The surface this binder covers is the exposed face of a β-sheet in holo-[acyl-carrier-protein] synthase from a Clostridiales bacterium. Leucines, valines and isoleucines make much of it greasy, a pair of serines interrupts that patch, and charged residues line the rim. A 94-residue minibinder lies across it on two helices. All structures and binding effects described here come from computation, not experiment.

The target sequence: MIKGLGLDLCEISRMDKLLENDRFLNRFFTEAEAGYIRSKGKTAGQTAAGIYAAKEALAKALGTGITFDLKEIEVVHDEAGKPGYRLTGKAAEMSGGDHFLLSVSHDGGISAAVCVREQEH

The starting binder: MAEKKYTDAEKALVQQAAVLIALLANKKGKVKITAKAGGKTYDFEAKKPKSKEGQEKVEEIIKKLYEIADQGLDLTLTIRAGKKKLLELILRNQ

Modelled complex:
Amino acid sequence: MIKGLGLDLCEISRMDKLLENDRFLNRFFTEAEAGYIRSKGKTAGQTAAGIYAAKEALAKALGTGITFDLKEIEVVHDEAGKPGYRLTGKAAEMSGGDHFLLSVSHDGGISAAVCVREQEH
Amino acid sequence: MAEKKYTDAEKALVQQAAVLIALLANKKGKVKITAKAGGKTYDFEAKKPKSKEGQEKVEEIIKKLYEIADQGLDLTLTIRAGKKKLLELILRNQ
């Protein structure tokens, strides 16, 4: 059963500019996310845009707006590069043990993320 | 109608369609989406997906597509820009 849903689009060029120094990266991304983003070289901005959009999409799927640190919504990638979520702190508390599905893609200078909140079985 | 659970494959297809609707609407400016299931046809329009209103509309479309898929019916989804078909997806309930 779907309990919530969020969509967010993040412009890659905006993210390219924000990543010119470490302040934005350190404020909104975990160390693991920052390392992953930096490892992407010329596609770092695209990757960061996707991760940031995924965080925003999950916050929308919770239905409460952002009342917690966005680092509490961590985007992780498996060995094949498939993205998923790991929640901590207040974000995890608000999730109620539900599953959050993530899809991310990019085209036309944007990264788009859709988060679906599913009721835990 | 009795509650049915959709498969992980059906969820993945609907979620991919959702992302593509947003990207195509951004690229083309506007897209029309037609969903056919259970003898019914549902028509939607997505535009301005970077705006709050456009995102909310896409979210409504995604939610409706999930509700249709959850009924366990075959679903045909077509995305068009003007007269041009950009994508067609077919979900078959097994």
């Amino acid at each position: 059963m779907i309990k919530g849903l969020g969509l967010d689009l993040c412009e890659i060029s905006r993210m390219d500019k924000l990543l010119e120094n470490d302040r934005f990266l350190n404020r909104f991304f975990t160390e693991a996310e920052a390392g992953y983003i930096r490892s992407k070289g010329k596609t770092a901005g695209q990757t960061a845009a996707g991760i940031y959009a995924a965080k925003e999409a999950l916050a929308k799927a919770l239905g409460t707006g952002i009342t917690f640190d966005l680092k509490e919504i961590e985007v992780v990638h498996d060995e094949a590069g498939k993205p998923g979520y790991r929640l901590t702190g207040k974000a995890a508390e608000m999730s109620g043990g539900d599953h959050f599905l993530l899809s991310v893609s990019h085209d036309g200078g944007i990264s788009a993320a859709v988060c679906v909140r599913e009721q835990e079985h | 109608m009795a509650e049915k659970k959709y498969t992980d494959a059906e969820k993945a297809l609907v979620q991919q369609a959702a992302v593509l609707i947003a990207l195509l609407a951004n690229k083309k400016g506007k897209v029309k989406i037609t969903a056919k299931a259970g003898g019914k046809t549902y028509d939607f329009e997505a535009k301005k997906p970077k705006s709050k209103e456009g995102q909310e509309k896409v979210e409504e479309i995604i939610k409706k597509l999930y509700e249709i898929a959850d009924q366990g019916l075959d679903l045909t989804l077509t995305i068009r820009a003007g007269k041009k078909k950009l994508l067609e997806l077919i979900l078959r309930n097994q």

The binder's first helix sets Gln15, Val19 and Leu23 against the sheet, flanked by salt bridges from Lys11 to target Glu118 and from Lys27 to target Asp107. Its second helix follows the target's N-terminal strand, over Ile2, Leu5 and Leu7. Each trial applies script-chosen edits to the current lead, the best binder so far, and is judged against it.

Trial 1 is N26L+K50R. Binder Asn26, on the first helix, grazes target Leu9, Gly108 and Ile110, while the binder's loop residue Lys50 rests on target Leu9 and pairs with Glu11. In the prediction, N26L+K50R appears detrimental to binding. No reliable bound arrangement emerges, so there are no new contacts to explain the loss, and neither edit can be singled out.

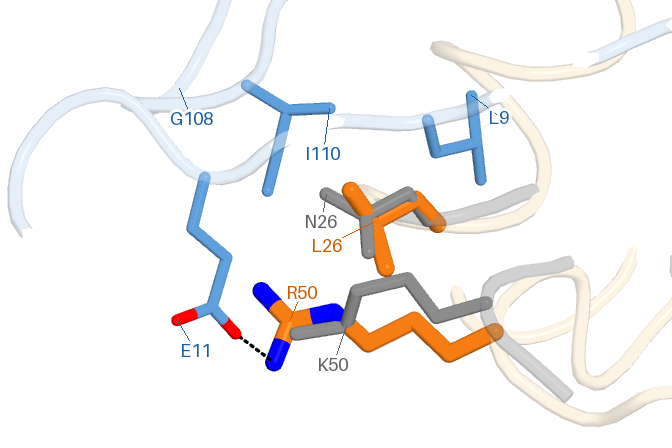
N26L+K50R near target Leu9, Glu11, Gly108 and Ile110, with old side chains in gray, new ones in orange and target residues in blue. Only one of the repeated predictions is pictured each time, with dashes for its possible hydrogen bonds; the text counts only contacts that most of the models share.

Trial 2 is L23I, at a first-helix leucine that nestles among target Ser105, His106, Ile110 and Ala112. L23I appears to have essentially no effect on predicted binding. Isoleucine reaches the same residues, suggesting that this site accepts either branching pattern in a nonpolar side chain of this size. The starting design remains the current lead.

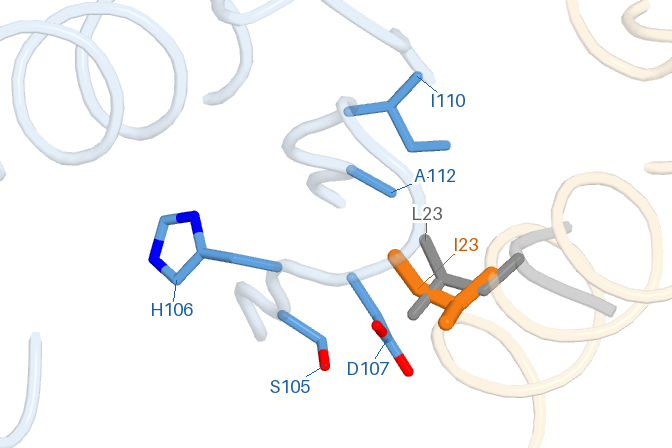
L23I among target Ser105, His106, Asp107, Ile110 and Ala112.

Trial 3 is Q15N+Q55W. Binder Gln15 hydrogen-bonds to the backbone of target Leu101 and Val114, and Gln55, on the second helix, touches target Leu7 and hydrogen-bonds to Lys60. Model output for Q15N+Q55W: impaired binding. The shorter Asn15 keeps only the bond to Val114, while Trp55 covers target Leu7 and Leu9 but gives up Lys60. Binder Lys50 also loses its salt bridge. These lost polar contacts may contribute, and the pair is dropped.

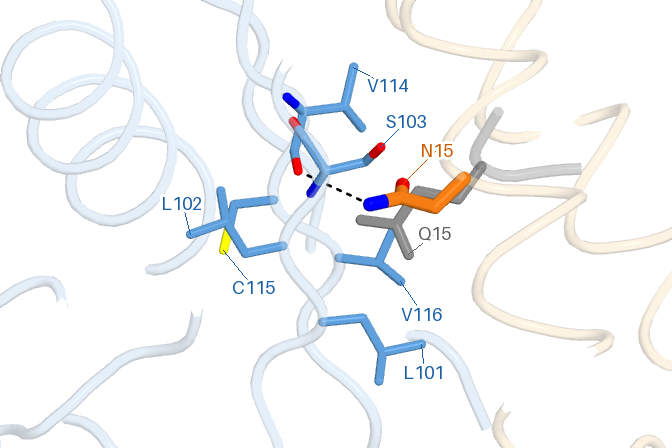
Q15N beside target Leu101, Ser103, Val114 and Val116.

Trial 4 is A12Q+I62L. Ala12, on the first helix, has no lasting contact with the target, and Ile62, on the second, sits against target Leu5 and Val114. With A12Q+I62L in place, predicted binding rises, making this the current lead. Gln12 brushes target Lys82 and Ser103, Leu62 stays on target Leu5, and binder Gln15 loses its backbone hydrogen bonds while reaching target Val116. The contacts offer no clear reason for the gain.

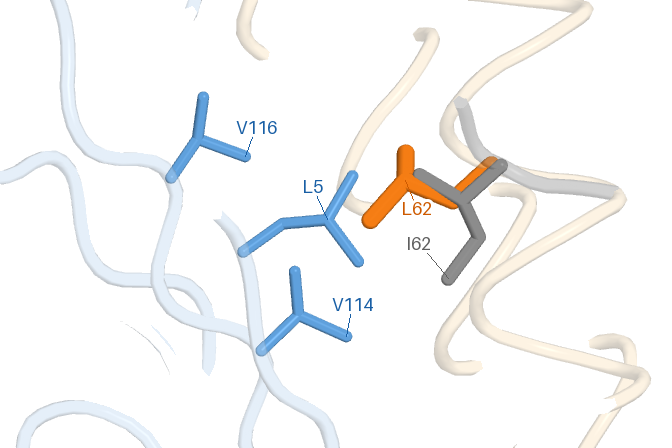
I62L beside target Leu5, Val114 and Val116.

Trial 5 is L23N+Q55S. In the current lead, binder Leu23 touches target Asp107 as well as its earlier partners, and binder Gln55 still spans target Leu7 and Lys60. The L23N+Q55S change seems to hurt predicted binding badly. The binder can no longer be placed with confidence. Putting a polar amide against target Ile110 and Ala112 is one plausible cost, and shortening residue 55 is another.

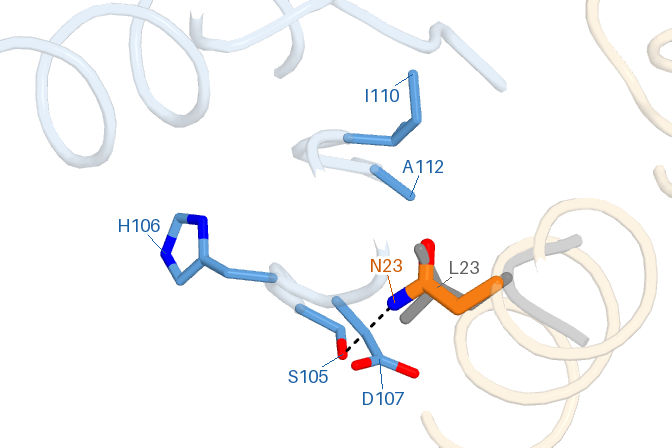
L23N with target Ser105, His106, Asp107, Ile110 and Ala112.

Trial 6, L23E+Y66R, edits the same leucine along with second-helix Tyr66, whose ring lies on target Ile2 and Val116. As modelled, L23E+Y66R appears highly detrimental to binding. There is no trustworthy complex to inspect. Both edits bring a charge to a partly or wholly nonpolar surface, where shedding water is probably expensive.

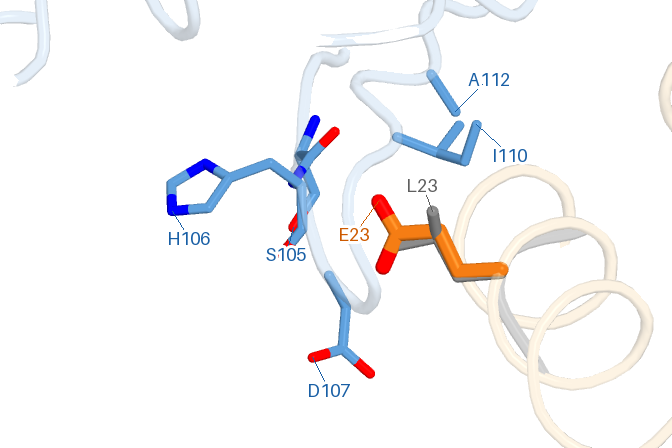
L23E, laid onto the earlier design's pose, with target Ser105, His106, Asp107, Ile110 and Ala112.

Trial 7 is P49K, in the loop before the second helix, where the proline leans on target Leu9. P49K appears to impair predicted binding severely. The bound position is again uncertain, but here a single edit is responsible. Proline restricts the backbone as well as offering a small nonpolar surface, so a flexible lysine may cost both the contact and the shape of the loop.

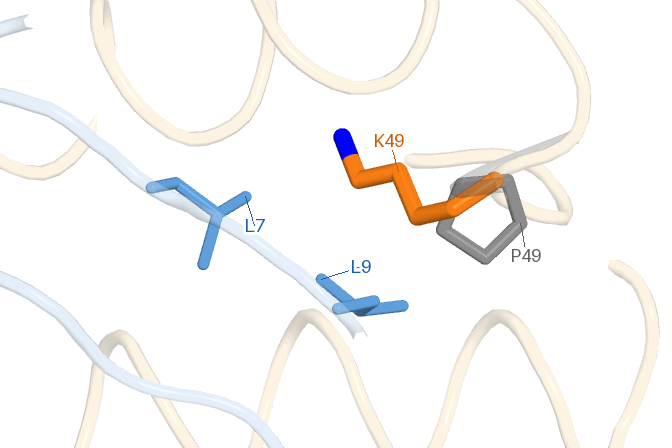
P49K next to target Leu7 and Leu9.

Trial 8 is Q15V. In the current lead, this first-helix glutamine lies against target Leu101, Val114 and Val116 without hydrogen-bonding to them. Model output for Q15V: greatly improved binding. Val15 sits on target Leu101 and Val114, and new hydrogen bonds link binder Asp8 to target His99 and binder Gln12 to the backbone of target Leu102. A compact hydrocarbon probably suits this greasy spot better than an amide lacking a partner, and may let the helix settle. The edit joins the current lead.

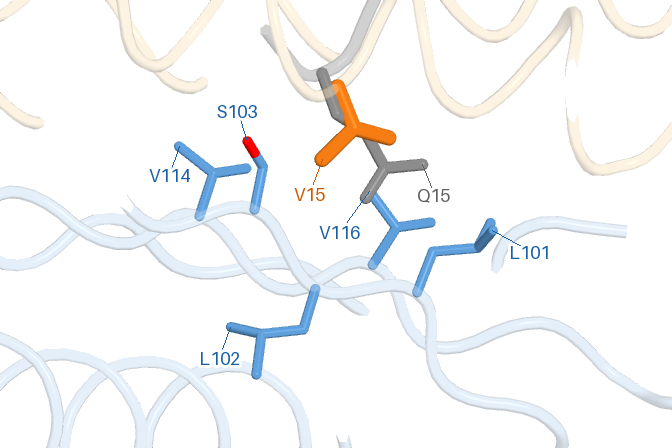
Q15V facing target Leu101, Leu102, Ser103, Val114 and Val116.

Trial 9 is K11N, at the first-helix lysine that forms a salt bridge with target Glu118. With K11N in place, computed binding falls. The short, neutral asparagine only skims target Leu101 and Glu118, and binder Asp8 loses its bond to target His99. Lysine's reach and positive charge likely both matter at this acidic edge, and Lys11 stays.

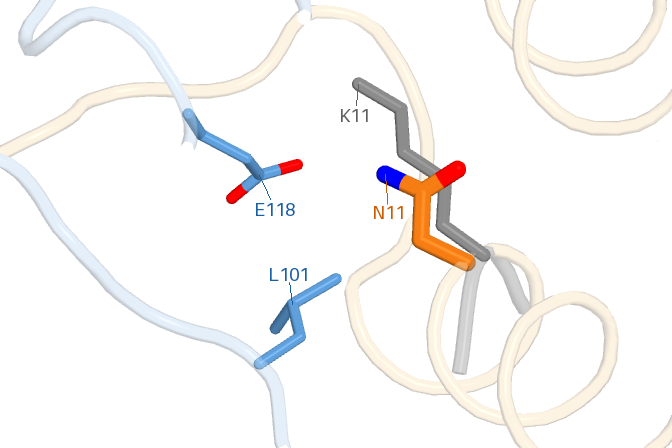
K11N opposite target Leu101 and Glu118.

Trial 10 is V15F+L62N. Binder Val15 contacts target Leu101 and Val114, and binder Leu62 now contacts target Leu5 and Val116. The V15F+L62N change seems to hurt a great deal in the prediction, which yields no dependable complex. Phenylalanine may be too bulky where valine fits, and asparagine is a poor match for hydrocarbon neighbors, but the trial cannot separate the two.

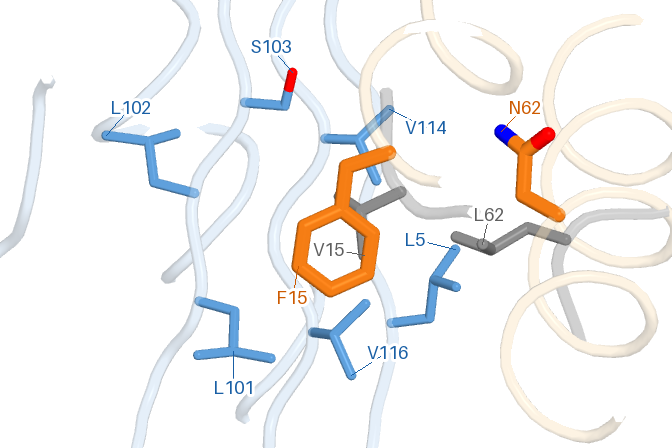
V15F+L62N with target Leu5, Leu101, Ser103, Val114 and Val116.

Trial 11 is L23F+D70Q. Binder Leu23 occupies its site between target Ser105 and Ala112, while second-helix Asp70 lies near the like charge of target Glu118. L23F+D70Q appears strongly detrimental to predicted binding. Locally little looks amiss: Phe23 keeps leucine's partners, and Gln70 hydrogen-bonds to Glu118. Elsewhere, however, binder Asp8, Val19 and Glu59 lose contacts with target His99, Ala112 and Leu7, respectively. The larger ring might be nudging the binder out of position, though neither edit is tested alone.

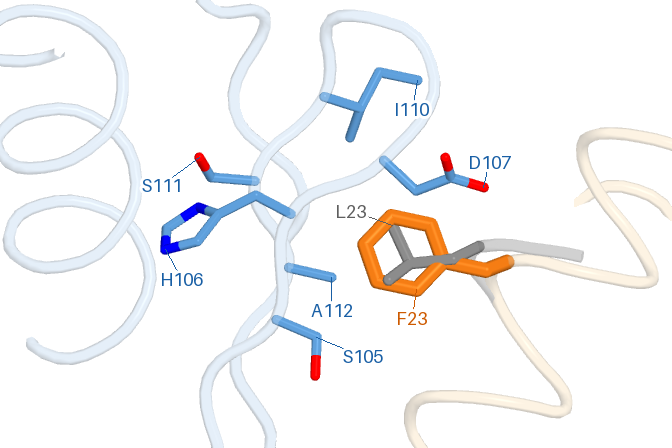
L23F amid target Ser105, His106, Asp107, Ile110 and Ala112.

Trial 12 is D8Y+K50N. Asp8, early in the first helix, bonds to target His99 and sits close to Glu118, while binder Lys50 pairs with target Glu11. D8Y+K50N appears to leave modelled binding about where it was. Tyr8 lies against target His99 and Leu101 and hydrogen-bonds to Glu118, whereas Asn50 loses the salt bridge and hardly reaches target Leu9. A gain may cancel a loss, or both positions may matter little. Neither edit is kept.

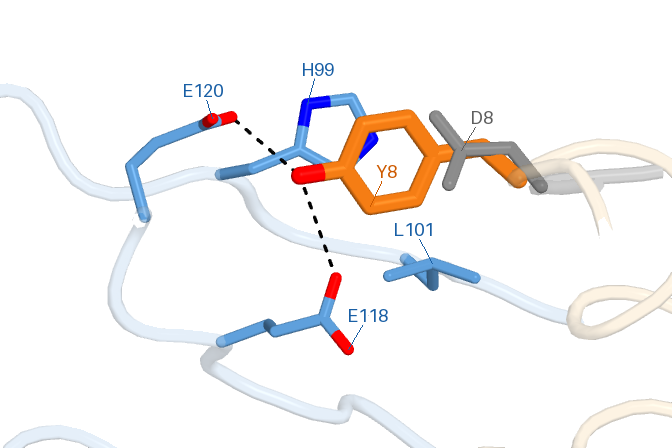
D8Y near target His99, Leu101, Glu118 and Glu120.

Trial 13 is L23P, at the binder leucine that touches target Ser105, His106, Asp107, Ile110 and Ala112. Model output for L23P: impaired binding. Proline retains only Ala112, and nearby contacts shift, with binder Ala22 moving from target Leu7 to Leu9. The small ring probably underfills the site, and its missing backbone NH may distort the helix.

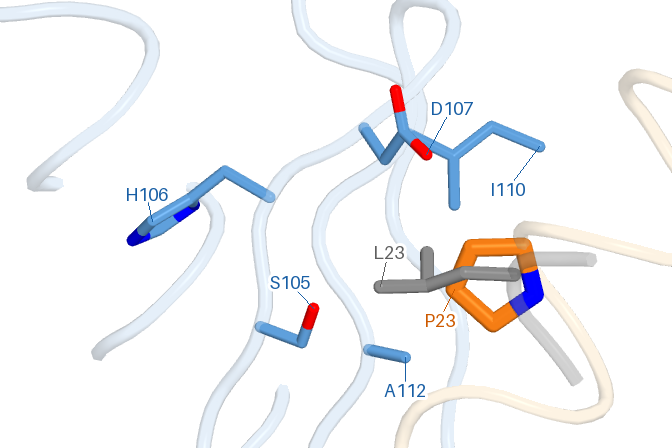
L23P alongside target Ser105, His106, Asp107, Ile110 and Ala112.

Trial 14 is V19N, in the middle of the first helix, where valine covers target Ser103, Ser105, Ala112 and Val114. With V19N in place, predicted binding falls sharply. Yet Asn19 hydrogen-bonds to both serines and to the target backbone at Ser103 and Ala112, while binder Ala18 loses touch with target Val114. A buried amide must give up its bonds to water, and the new ones likely fail to repay that cost and replace valine's hydrophobic contribution.

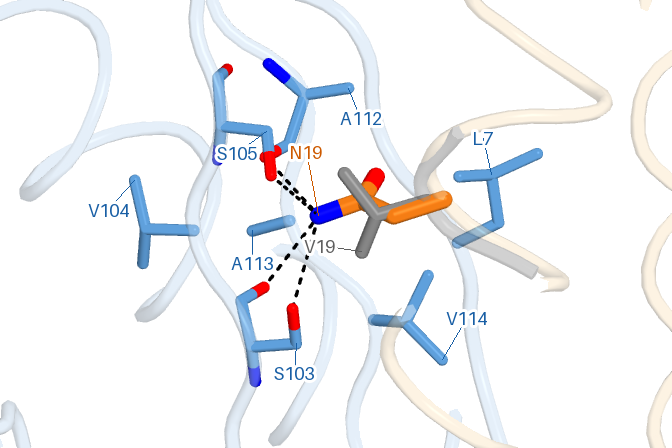
V19N over target Ser103, Ser105, Ala112 and Val114.

Trial 15 is A18L+K63L. First-helix Ala18 touches target Val114, and second-helix Lys63 lies along target Leu5. The A18L+K63L change seems to help predicted binding, and both edits enter the current lead. The leucines keep those same partners. Binder Lys11, Val15 and Lys27 gain contacts with target Leu101, Ser103 and Asp107, respectively, although salt bridges to target Glu11 and Lys60 disappear. Fuller coverage of the nonpolar sheet may outweigh those losses, with either leucine or both responsible.

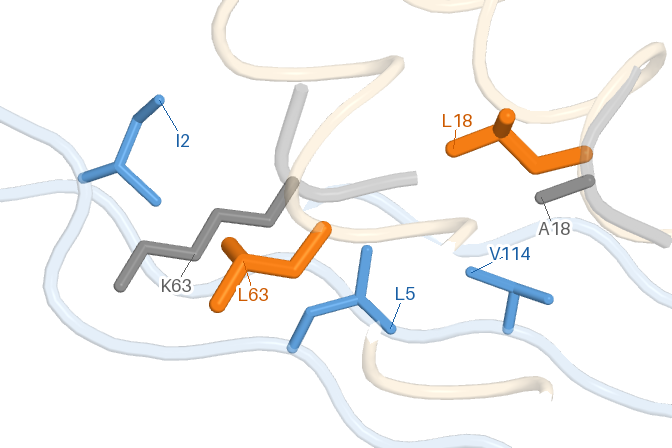
A18L+K63L with target Ile2, Leu5 and Val114.

Trial 16 is V58L, at a second-helix valine resting on target Leu7. V58L appears inconsequential for computed binding. Leucine meets the same residue, while binder Glu59 regains a salt bridge to target Lys60 and loses contact with Leu5. Valine seems to supply enough nonpolar surface already, and it stays.

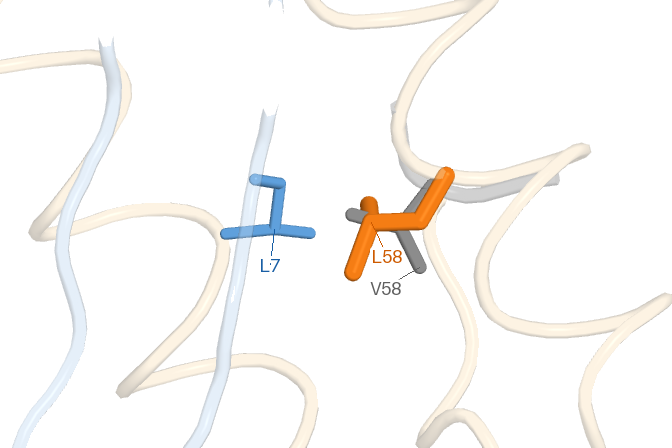
V58L beside target Leu7.

Trial 17 is D8E+E59L. Binder Asp8 bonds to target His99, and second-helix Glu59 stretches over target Leu5, Gly6 and Leu7, hydrogen-bonding to the Leu7 backbone. D8E+E59L appears to impair predicted binding. Glu8 keeps the His99 bond and remains near target Glu118. Leu59 still touches Leu5 and Leu7, but its side chain cannot bond to the strand's backbone, and binder Leu18 and Leu62 lose contacts too. The missing hydrogen bond is a reasonable suspect, though the pairing leaves this open.

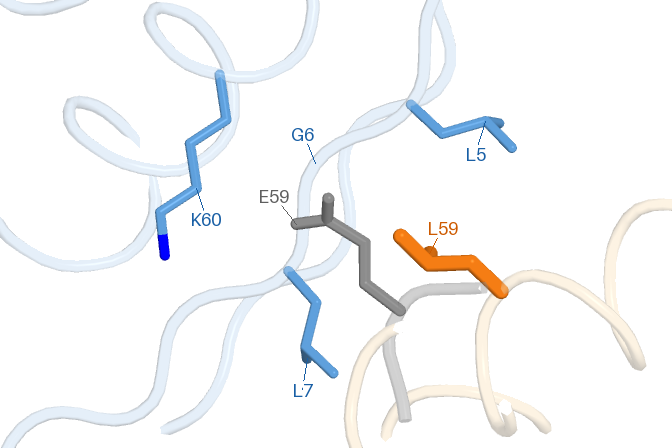
E59L near target Leu5, Gly6, Leu7 and Lys60.

The best design overall is the one from trial 15, which carries A12Q+Q15V+A18L+I62L+K63L. It is predicted to bind far better than the start, with a confidently modelled interface.

Its sequence: MAEKKYTDAEKQLVVQALVLIALLANKKGKVKITAKAGGKTYDFEAKKPKSKEGQEKVEEILLKLYEIADQGLDLTLTIRAGKKKLLELILRNQ

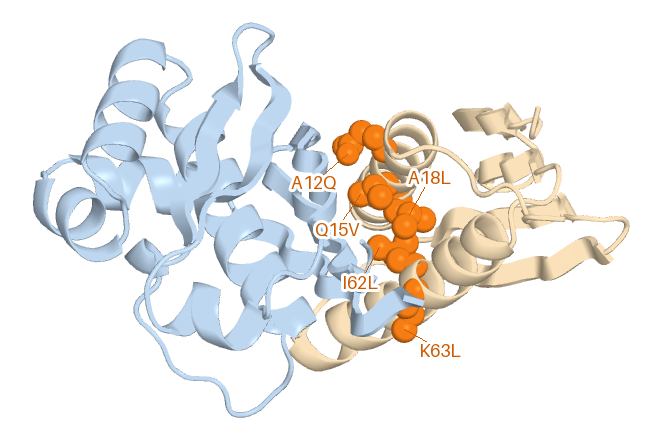
The whole final complex, with the target in pale blue, the binder in pale orange and side chains that differ from the start as orange spheres.

Against this target, the predictions favor a well-sized aliphatic core. On the binder's first helix, that means valine at 15 over target Leu101 and Val114, valine at 19 even though target serines offer hydrogen bonds, and leucine or isoleucine at 23 beside target Ile110 and Ala112. Valine or leucine serves at binder position 58, against target Leu7. Leucines at binder positions 18, 62 and 63 extend the core over target Val114 and Leu5, though their support comes only from paired edits, and binder Tyr66 covers target Ile2 and Val116.

Around that core, the predictions favor keeping binder Pro49 in the loop and a long, positive side chain at 11, facing target Glu118. More tentatively, they favor binder Glu59 for its bond to the target backbone. They argue against burying a polar side chain at 15 or 19 and against proline at 23. Paired edits also cast doubt on aromatic rings at 15 and 23, and on polar or charged replacements at 23, 62 and 66.